Client: Which residue stands out at this site on the DUF4296 domain-containing protein from Flavobacterium?

Consultant: A glutamate on one of the target's helices, which the starting nanobody meets with a tyrosine and a threonine from CDR2. All the structures and binding changes we discuss are a model's predictions, not observations.

Client: Here is the target: MKTIMSFLFVLVLSISSYAQEKNITPQNKLQADIKNGTVTLYVLSGIVSSATPADKGFLEKYNVKYHDFGCVIPENIDYYREYNLLVLQYLKKKFGTKWEKDVRKNILGSKEWKTKK

And the starting nanobody: QVQLVESGGGSVQAGGSLRLSCAASGTISFILLYGWFRQAPGKEREGVAALYKGTGSTYYADSVKGRFTVSLDNAKNTVYLQMNSLKPEDTALYYCAAMTLNLGDDDDNLFKWYWGQGTQVTVSA

Co-folded model of the target and the binder:
């Protein structure tokens, strides 16, 4: 039942916090990041930073920061794309839609978010 | 709030194929992830496959990679598990699961899981 299922997923979560480890899922990372106050939106901006003036207010209002991979494509980019989409779902449920005007437009997963799968 | 109904289980000889279906109803727009799990007699329930709705990305247990495929038909709100090259070791009760965010609960229970009743798959030698 759901107690047994929760126990099994907790065991998987306790193995590693490494983003590249197959033992930590995007949803378990988000759960840990909310608890630790380390929720992050991942960006692959290329050689020029995509930072905006809204970033400071975004961090203050929502406690979400950015991590920019720059030109270096991470080994499992889809992991970070899915993690970001989960963060956006979390923000929508917790804060409504007002954050959308302040978030950077080029985070991983922004196309998927806008196309409504 | 989410109801899941599995179908497509049955008996098949080793090397055969089956396709499991899972029809989702209720507040399905809040589903973030579909999963397939299985439980063989005397063993603990284990994850088999997962599909993330946001990216469409899929993940598989090592024991089924290359043989099983999870997919989603958004129009029918139905997730499938195509099982090929079946082995007797795949014999189990297969469960469909769906995950939503569970805001408003304590910090240790961020996600809510919904489960179907399961469908039996039996693979004979």
């Amino acid at each position: 039942m759901k107690t047994i299922m929760s126990f099994l997923f907790v065991l998987v979560l306790s193995i590693s916090s490494y983003a590249q480890e197959k033992n930590i899922t995007p949803q378990n990372k988000l759960q840990a990041d909310i608890k630790n106050g380390t929720v992050t939106l991942y960006v692959l901006s290329g050689i020029v930073s995509s930072a905006t003036p809204a970033d400071k207010g975004f961090l203050e209002k929502y406690n979400v920061k950015y991590h920019d991979f720059g030109c270096v494509i991470p080994e499992n980019i889809d992991y970070y794309r899915e993690y970001n989409l989960l963060v956006l779902q979390y923000l929508k449920k917790k804060f409504g839609t007002k954050w959308e005007k302040d978030v950077r437009k080029n985070i991983l997963g922004s196309k998927e978010w806008k196309t409504k799968k | 709030q989410v109801q899941l109904v599995e179908s497509g289980g049955g008996s098949v000889q080793a090397g055969g194929s089956l396709r499991l279906s899972c029809a989702a109803s209720g507040t399905i727009s809040f589903i973030l992830l579909y999963g397939w799990f299985r439980q063989a007699p005397g063993k603990e329930r284990e994850g088999v496959a997962a599909l993330y709705k946001g990216t469409g990305s899929t993940y598989y247990a090592d024991s089924v990679k290359g043989r099983f495929t999870v997919s989603l038909d958004n129009a029918k709100n139905t997730v499938y598990l195509q099982m090929n090259s079946l082995k007797p070791e795949d014999t189990a009760l297969y469960y469909c699961a769906a995950m939503t965010l569970n805001l408003g609960d304590d910090d240790d229970n961020l996600f809510k899981w919904y489960w179907g009743q399961g469908t039996q798959v039996t693979v004979s030698a």

Consultant: Numbering sequentially along each chain, without an antibody scheme, that glutamate is Glu82. Each replacement is made in the nanobody and judged against the baseline, the best design so far.

Client: The first round is L32R, in CDR1. Leu32 rests against the target's Leu86 and Gln89.

Consultant: It is predicted to impair binding severely, and the model cannot place the nanobody with confidence. A long, charged arginine probably suits the greasy surface of Leu86 poorly.

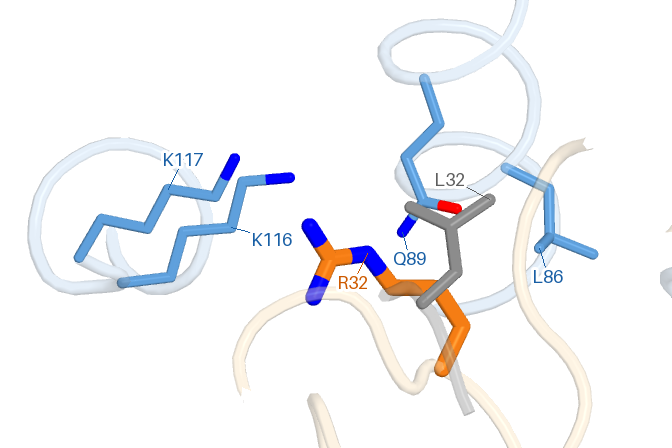
Close-up of L32R with target Leu86, Gln89, Lys116 and Lys117, showing the old side chain in gray, the new one in orange and target residues in blue. Dashes in these pictures mark polar contacts in a single prediction; only those that persist from model to model count as bonds in the text.

Client: What about Y59L, in CDR2? Tyr59 only grazes the target's Tyr79.

Consultant: That comes out behind in the prediction, with no reliable pose. So light a contact explains little, though the position may prefer a flat ring to a branched chain.

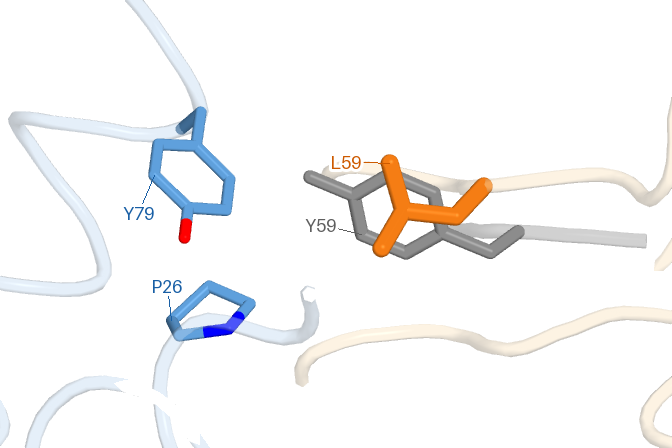
Close-up of L32R's CDR2 counterpart Y59L with target Pro26 and Tyr79.

Client: In CDR3, Leu103 lies against the target's Tyr90, Lys93 and Lys94. How does L103T fare?

Consultant: It is predicted to improve binding and joins the baseline. Threonine just brushes Lys93, but the pose shifts and the nanobody's Lys53 gains a backbone hydrogen bond with target Lys116. A smaller, polar residue may sit more comfortably beside the lysines.

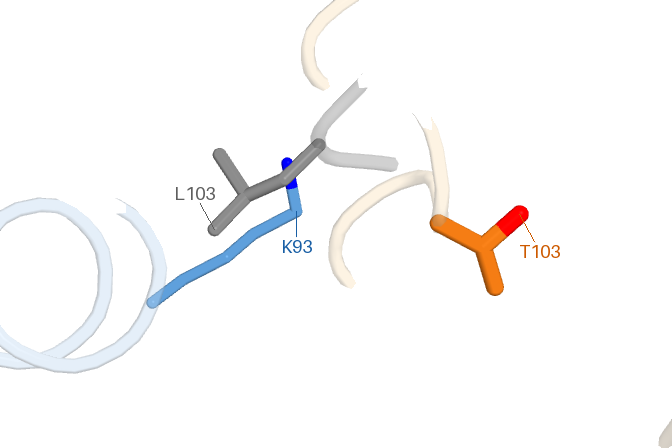
Close-up of L103T with target Lys93, the old binder laid onto the new pose.

Client: Next door, Gly104 makes a backbone hydrogen bond with target Lys93. And G104Y?

Consultant: It comes out behind in the prediction. The pose moves, the bond goes, and tyrosine hardly reaches Lys93. Glycine may allow a backbone bend that a bulky residue resists.

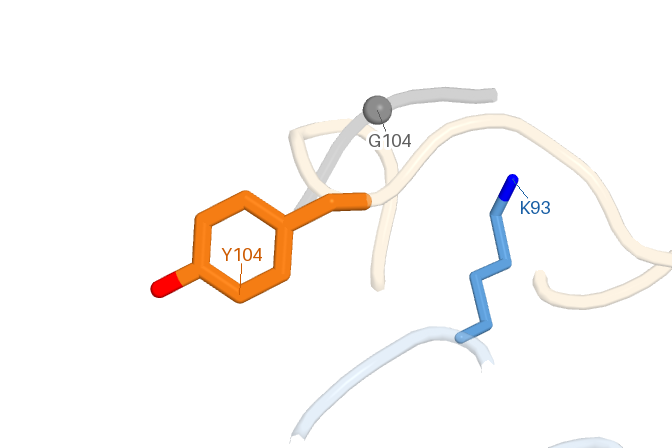
Close-up of G104Y with target Lys93.

Client: Then L101F, also in CDR3, where Leu101 contacts the target's Gln89 and Lys93?

Consultant: This comes out ahead in the prediction and is kept. In a shifted pose, phenylalanine retains both partners and adds Leu30 and Tyr90, although the bond between nanobody Lys53 and target Lys116 disappears. The broader ring probably covers this patch more fully.

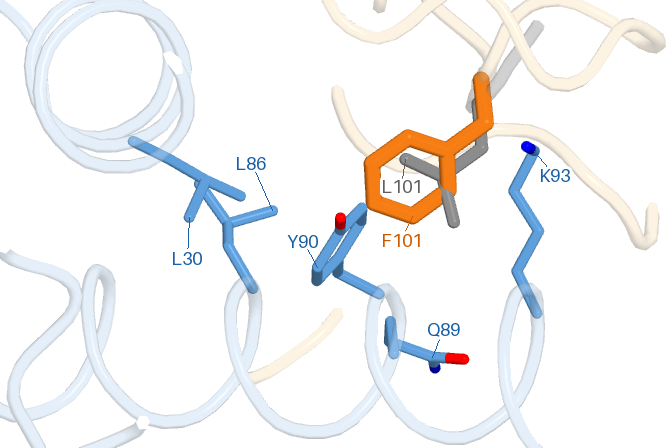
Close-up of L101F with target Leu30, Leu86, Gln89, Tyr90 and Lys93.

Client: With Phe101 in place, Gly104 still bonds to target Lys93. What does G104Y do here?

Consultant: It is again predicted to impair binding. That bond gives way to a glancing touch, consistent with a loop that needs glycine. At target Glu82, the nanobody's Thr55 gains a backbone hydrogen bond while its Ser57 loses a hydrogen bond.

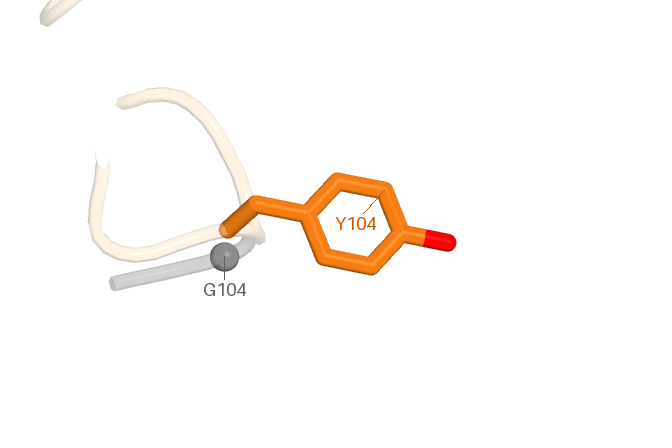
Close-up of G104Y, with no target residue near enough to draw.

Client: Asn102 in CDR3 only skims target Lys93. How about N102E?

Consultant: The replacement comes out behind in the prediction. The pose shifts and glutamate makes a backbone hydrogen bond with Lys93, but no salt bridge. These contacts do not explain the loss.

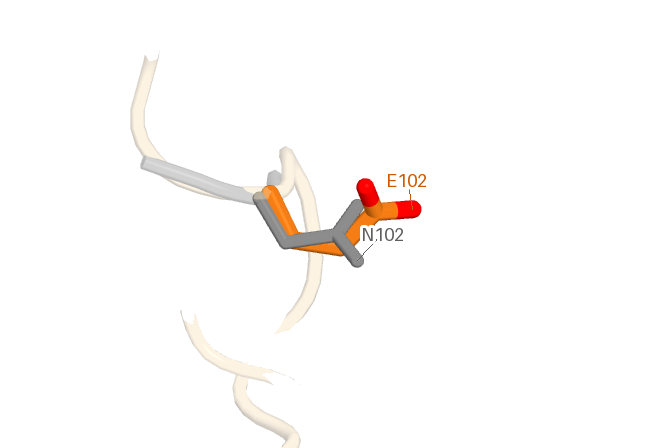
Close-up of N102E, the old binder laid onto the new pose, with no target residue in range.

Client: Tyr59 now leans on target Glu82. What happens with Y59F?

Consultant: It is predicted to improve binding and enters the baseline. Phenylalanine settles against Asp78 and Tyr79. The nanobody's Thr55 and Ser57 gain backbone hydrogen bonds with Glu82, and Thr55 reaches Glu112, while its Phe101 and Leu110 give up packing against Leu30 and Gln31, respectively. Dropping the hydroxyl but keeping the ring may let CDR2 seat better.

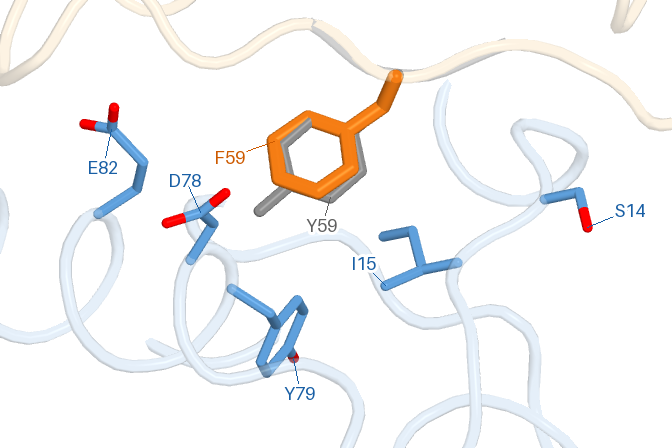
Close-up of Y59F with target Ser14, Ile15, Asp78, Tyr79 and Glu82, the old binder laid onto the new pose.

Client: And G104Y on this baseline, where glycine keeps its bond to target Lys93?

Consultant: It comes out far behind in the prediction. Tyrosine scarcely meets Lys93, and the nanobody's Thr55 and Ser57 lose their backbone bonds with Glu82, with Thr55 also leaving Arg81. A disturbance in CDR3 seems to spread to CDR2.

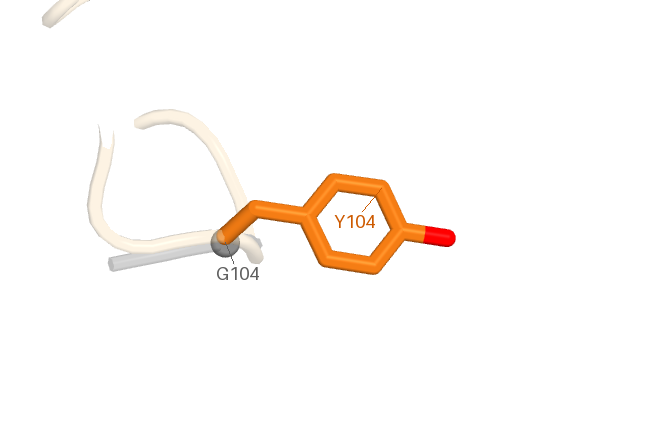
Close-up of G104Y, with no target residue close enough to appear.

Client: Asn102 still makes only faint contact with target Lys93. What of N102E now?

Consultant: It is predicted to impair binding sharply, leaving no trustworthy pose. The cause is unclear, but a nearby lysine evidently does not guarantee a useful charge pair.

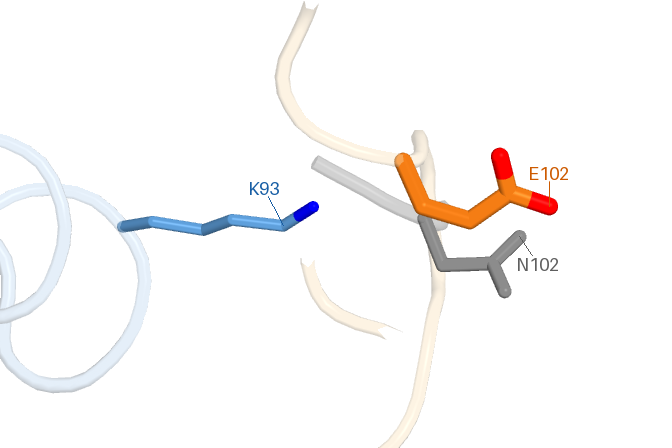
Close-up of N102E with target Lys93.

Client: Tyr52 in CDR2 touches the target's Pro26, Gln27 and Glu82, and hydrogen-bonds to Gln27. What does Y52R give?

Consultant: A design that comes out far behind in the prediction, its placement uncertain. Arginine could in principle pair with Glu82, but probably cannot replace a rigid ring bridging two helices.

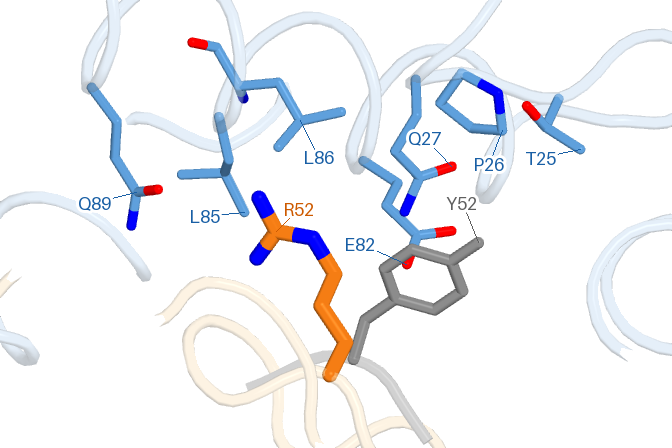
Close-up of Y52R with target Thr25, Pro26, Gln27, Glu82, Leu85, Leu86 and Gln89.

Client: Asp107 in CDR3 contacts the target's Ile34 and Tyr90, hydrogen-bonds to Tyr90, has a backbone bond with Gln31 and forms a salt bridge with Lys94. And D107I?

Consultant: It comes out about level in the prediction, so aspartate stays. Isoleucine keeps only Gln31 and Ile34. As the pose shifts, the nanobody's Asp108 pairs with target Lys35 and its Phe101 regains Leu30, which may offset the losses.

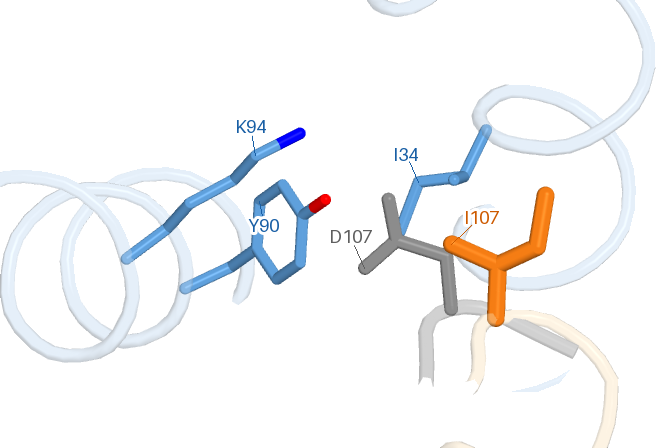
Close-up of D107I with target Ile34, Tyr90 and Lys94.

Client: How about L32I, with Leu32 still against the target's Leu86 and Gln89?

Consultant: That is predicted to impair binding. Isoleucine holds Leu86 but misses Gln89, and the nanobody's Leu33 and Tyr52 stop packing against Gln27. Given the arginine result, both greasiness and leucine's shape seem to matter.

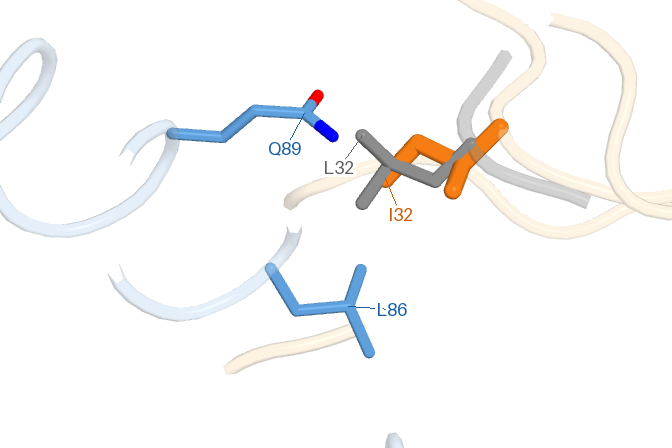
Close-up of L32I with target Leu86 and Gln89.

Client: Phe111 in CDR3 sits against target Gln27. What does F111Y do?

Consultant: It comes out far behind in the prediction. Tyrosine keeps the contact and adds a hydrogen bond to Gln27's backbone, but the nanobody's Asp107 and Leu110 lose backbone bonds with Gln31, as does its Ser57 with Glu82. Accommodating the hydroxyl may pull the loops out of position.

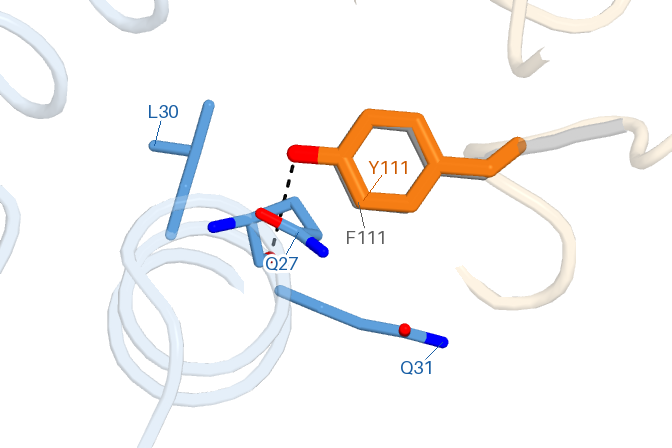
Close-up of F111Y with target Gln27, Leu30 and Gln31.

Client: Ser29 in CDR1 has no lasting contact with the target. And S29D?

Consultant: Predicted binding is essentially unchanged, and serine stays. Aspartate finds no steady partner either, so it probably faces solvent.

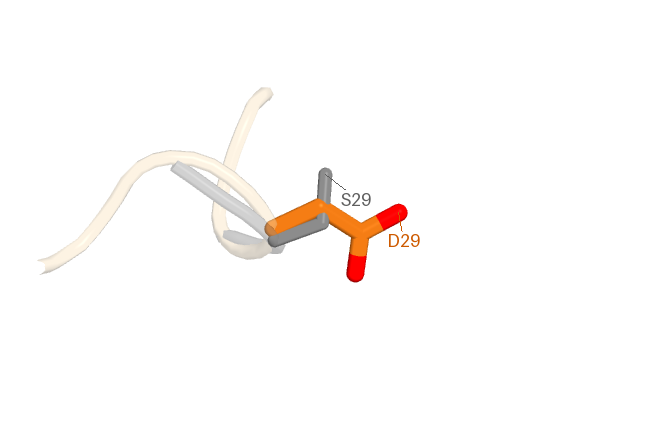
Close-up of S29D, with no target residue near enough to draw.

Client: Ser57 in CDR2 nestles against target Glu82, with both backbone and side-chain hydrogen bonds. What about S57K?

Consultant: It is predicted to impair binding greatly. Lysine forms a salt bridge with Asp78 but abandons Glu82, and the nanobody's Phe59 loses Asp78 and Tyr79. The long chain likely disrupts a close fit that serine allows.

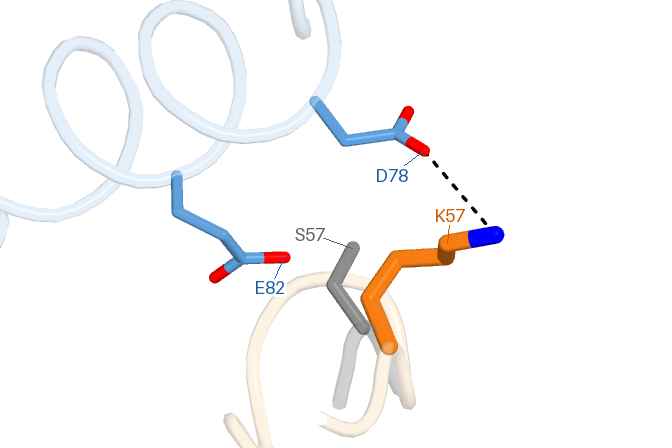
Close-up of S57K with target Asp78 and Glu82.

Client: And G104F, at the glycine whose backbone bonds to target Lys93?

Consultant: This comes out far behind in the prediction. Phenylalanine has no steady contact, the nanobody's Ser57 loses its backbone bond with Glu82, and its Phe59 leaves Asp78 and Tyr79. Since both rings fare poorly, bulk or lost flexibility is a likelier cause than tyrosine's hydroxyl.

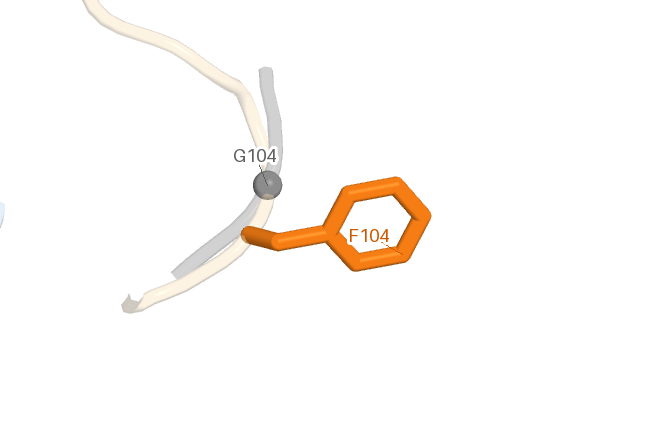
Close-up of G104F, with no target residue in range.

Client: Which design is best overall?

Consultant: The one carrying Y59F+L101F+L103T. It comes out far ahead of the start in the prediction, with a moderately confident interface.

Its sequence is: QVQLVESGGGSVQAGGSLRLSCAASGTISFILLYGWFRQAPGKEREGVAALYKGTGSTFYADSVKGRFTVSLDNAKNTVYLQMNSLKPEDTALYYCAAMTFNTGDDDDNLFKWYWGQGTQVTVSA

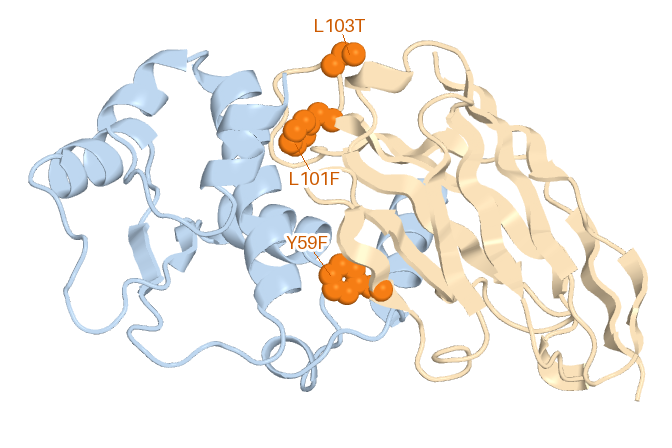
The whole final complex, with the target pale blue, the binder pale orange and side chains that differ from the start as orange spheres.

Client: So what does this target want from a binder?

Consultant: The predictions favor a close fit around the target's Glu82, from the nanobody's small, polar Thr55 and Ser57, with Tyr52 bridging to Pro26 and Gln27. They favor phenylalanine at three nanobody positions: 59 against Asp78 and Tyr79, 101 against Gln89, Tyr90 and Lys93, and 111 against Gln27. Leucine suits position 32, facing Leu86 and Gln89. Near target Lys93, the preference is for threonine over leucine at 103 and for glycine at 104. The nanobody's Asp107 and Leu110 hold Gln31 through backbone bonds, though 107 tolerates isoleucine, as 29 does aspartate.

The predictions argue against long positive side chains at 32, 52 and 57, glutamate at 102, rings at 104, isoleucine at 32, leucine at 59 and an added hydroxyl at 111. Here, a new hydrogen bond or salt bridge tends not to repay the loss of an existing fit.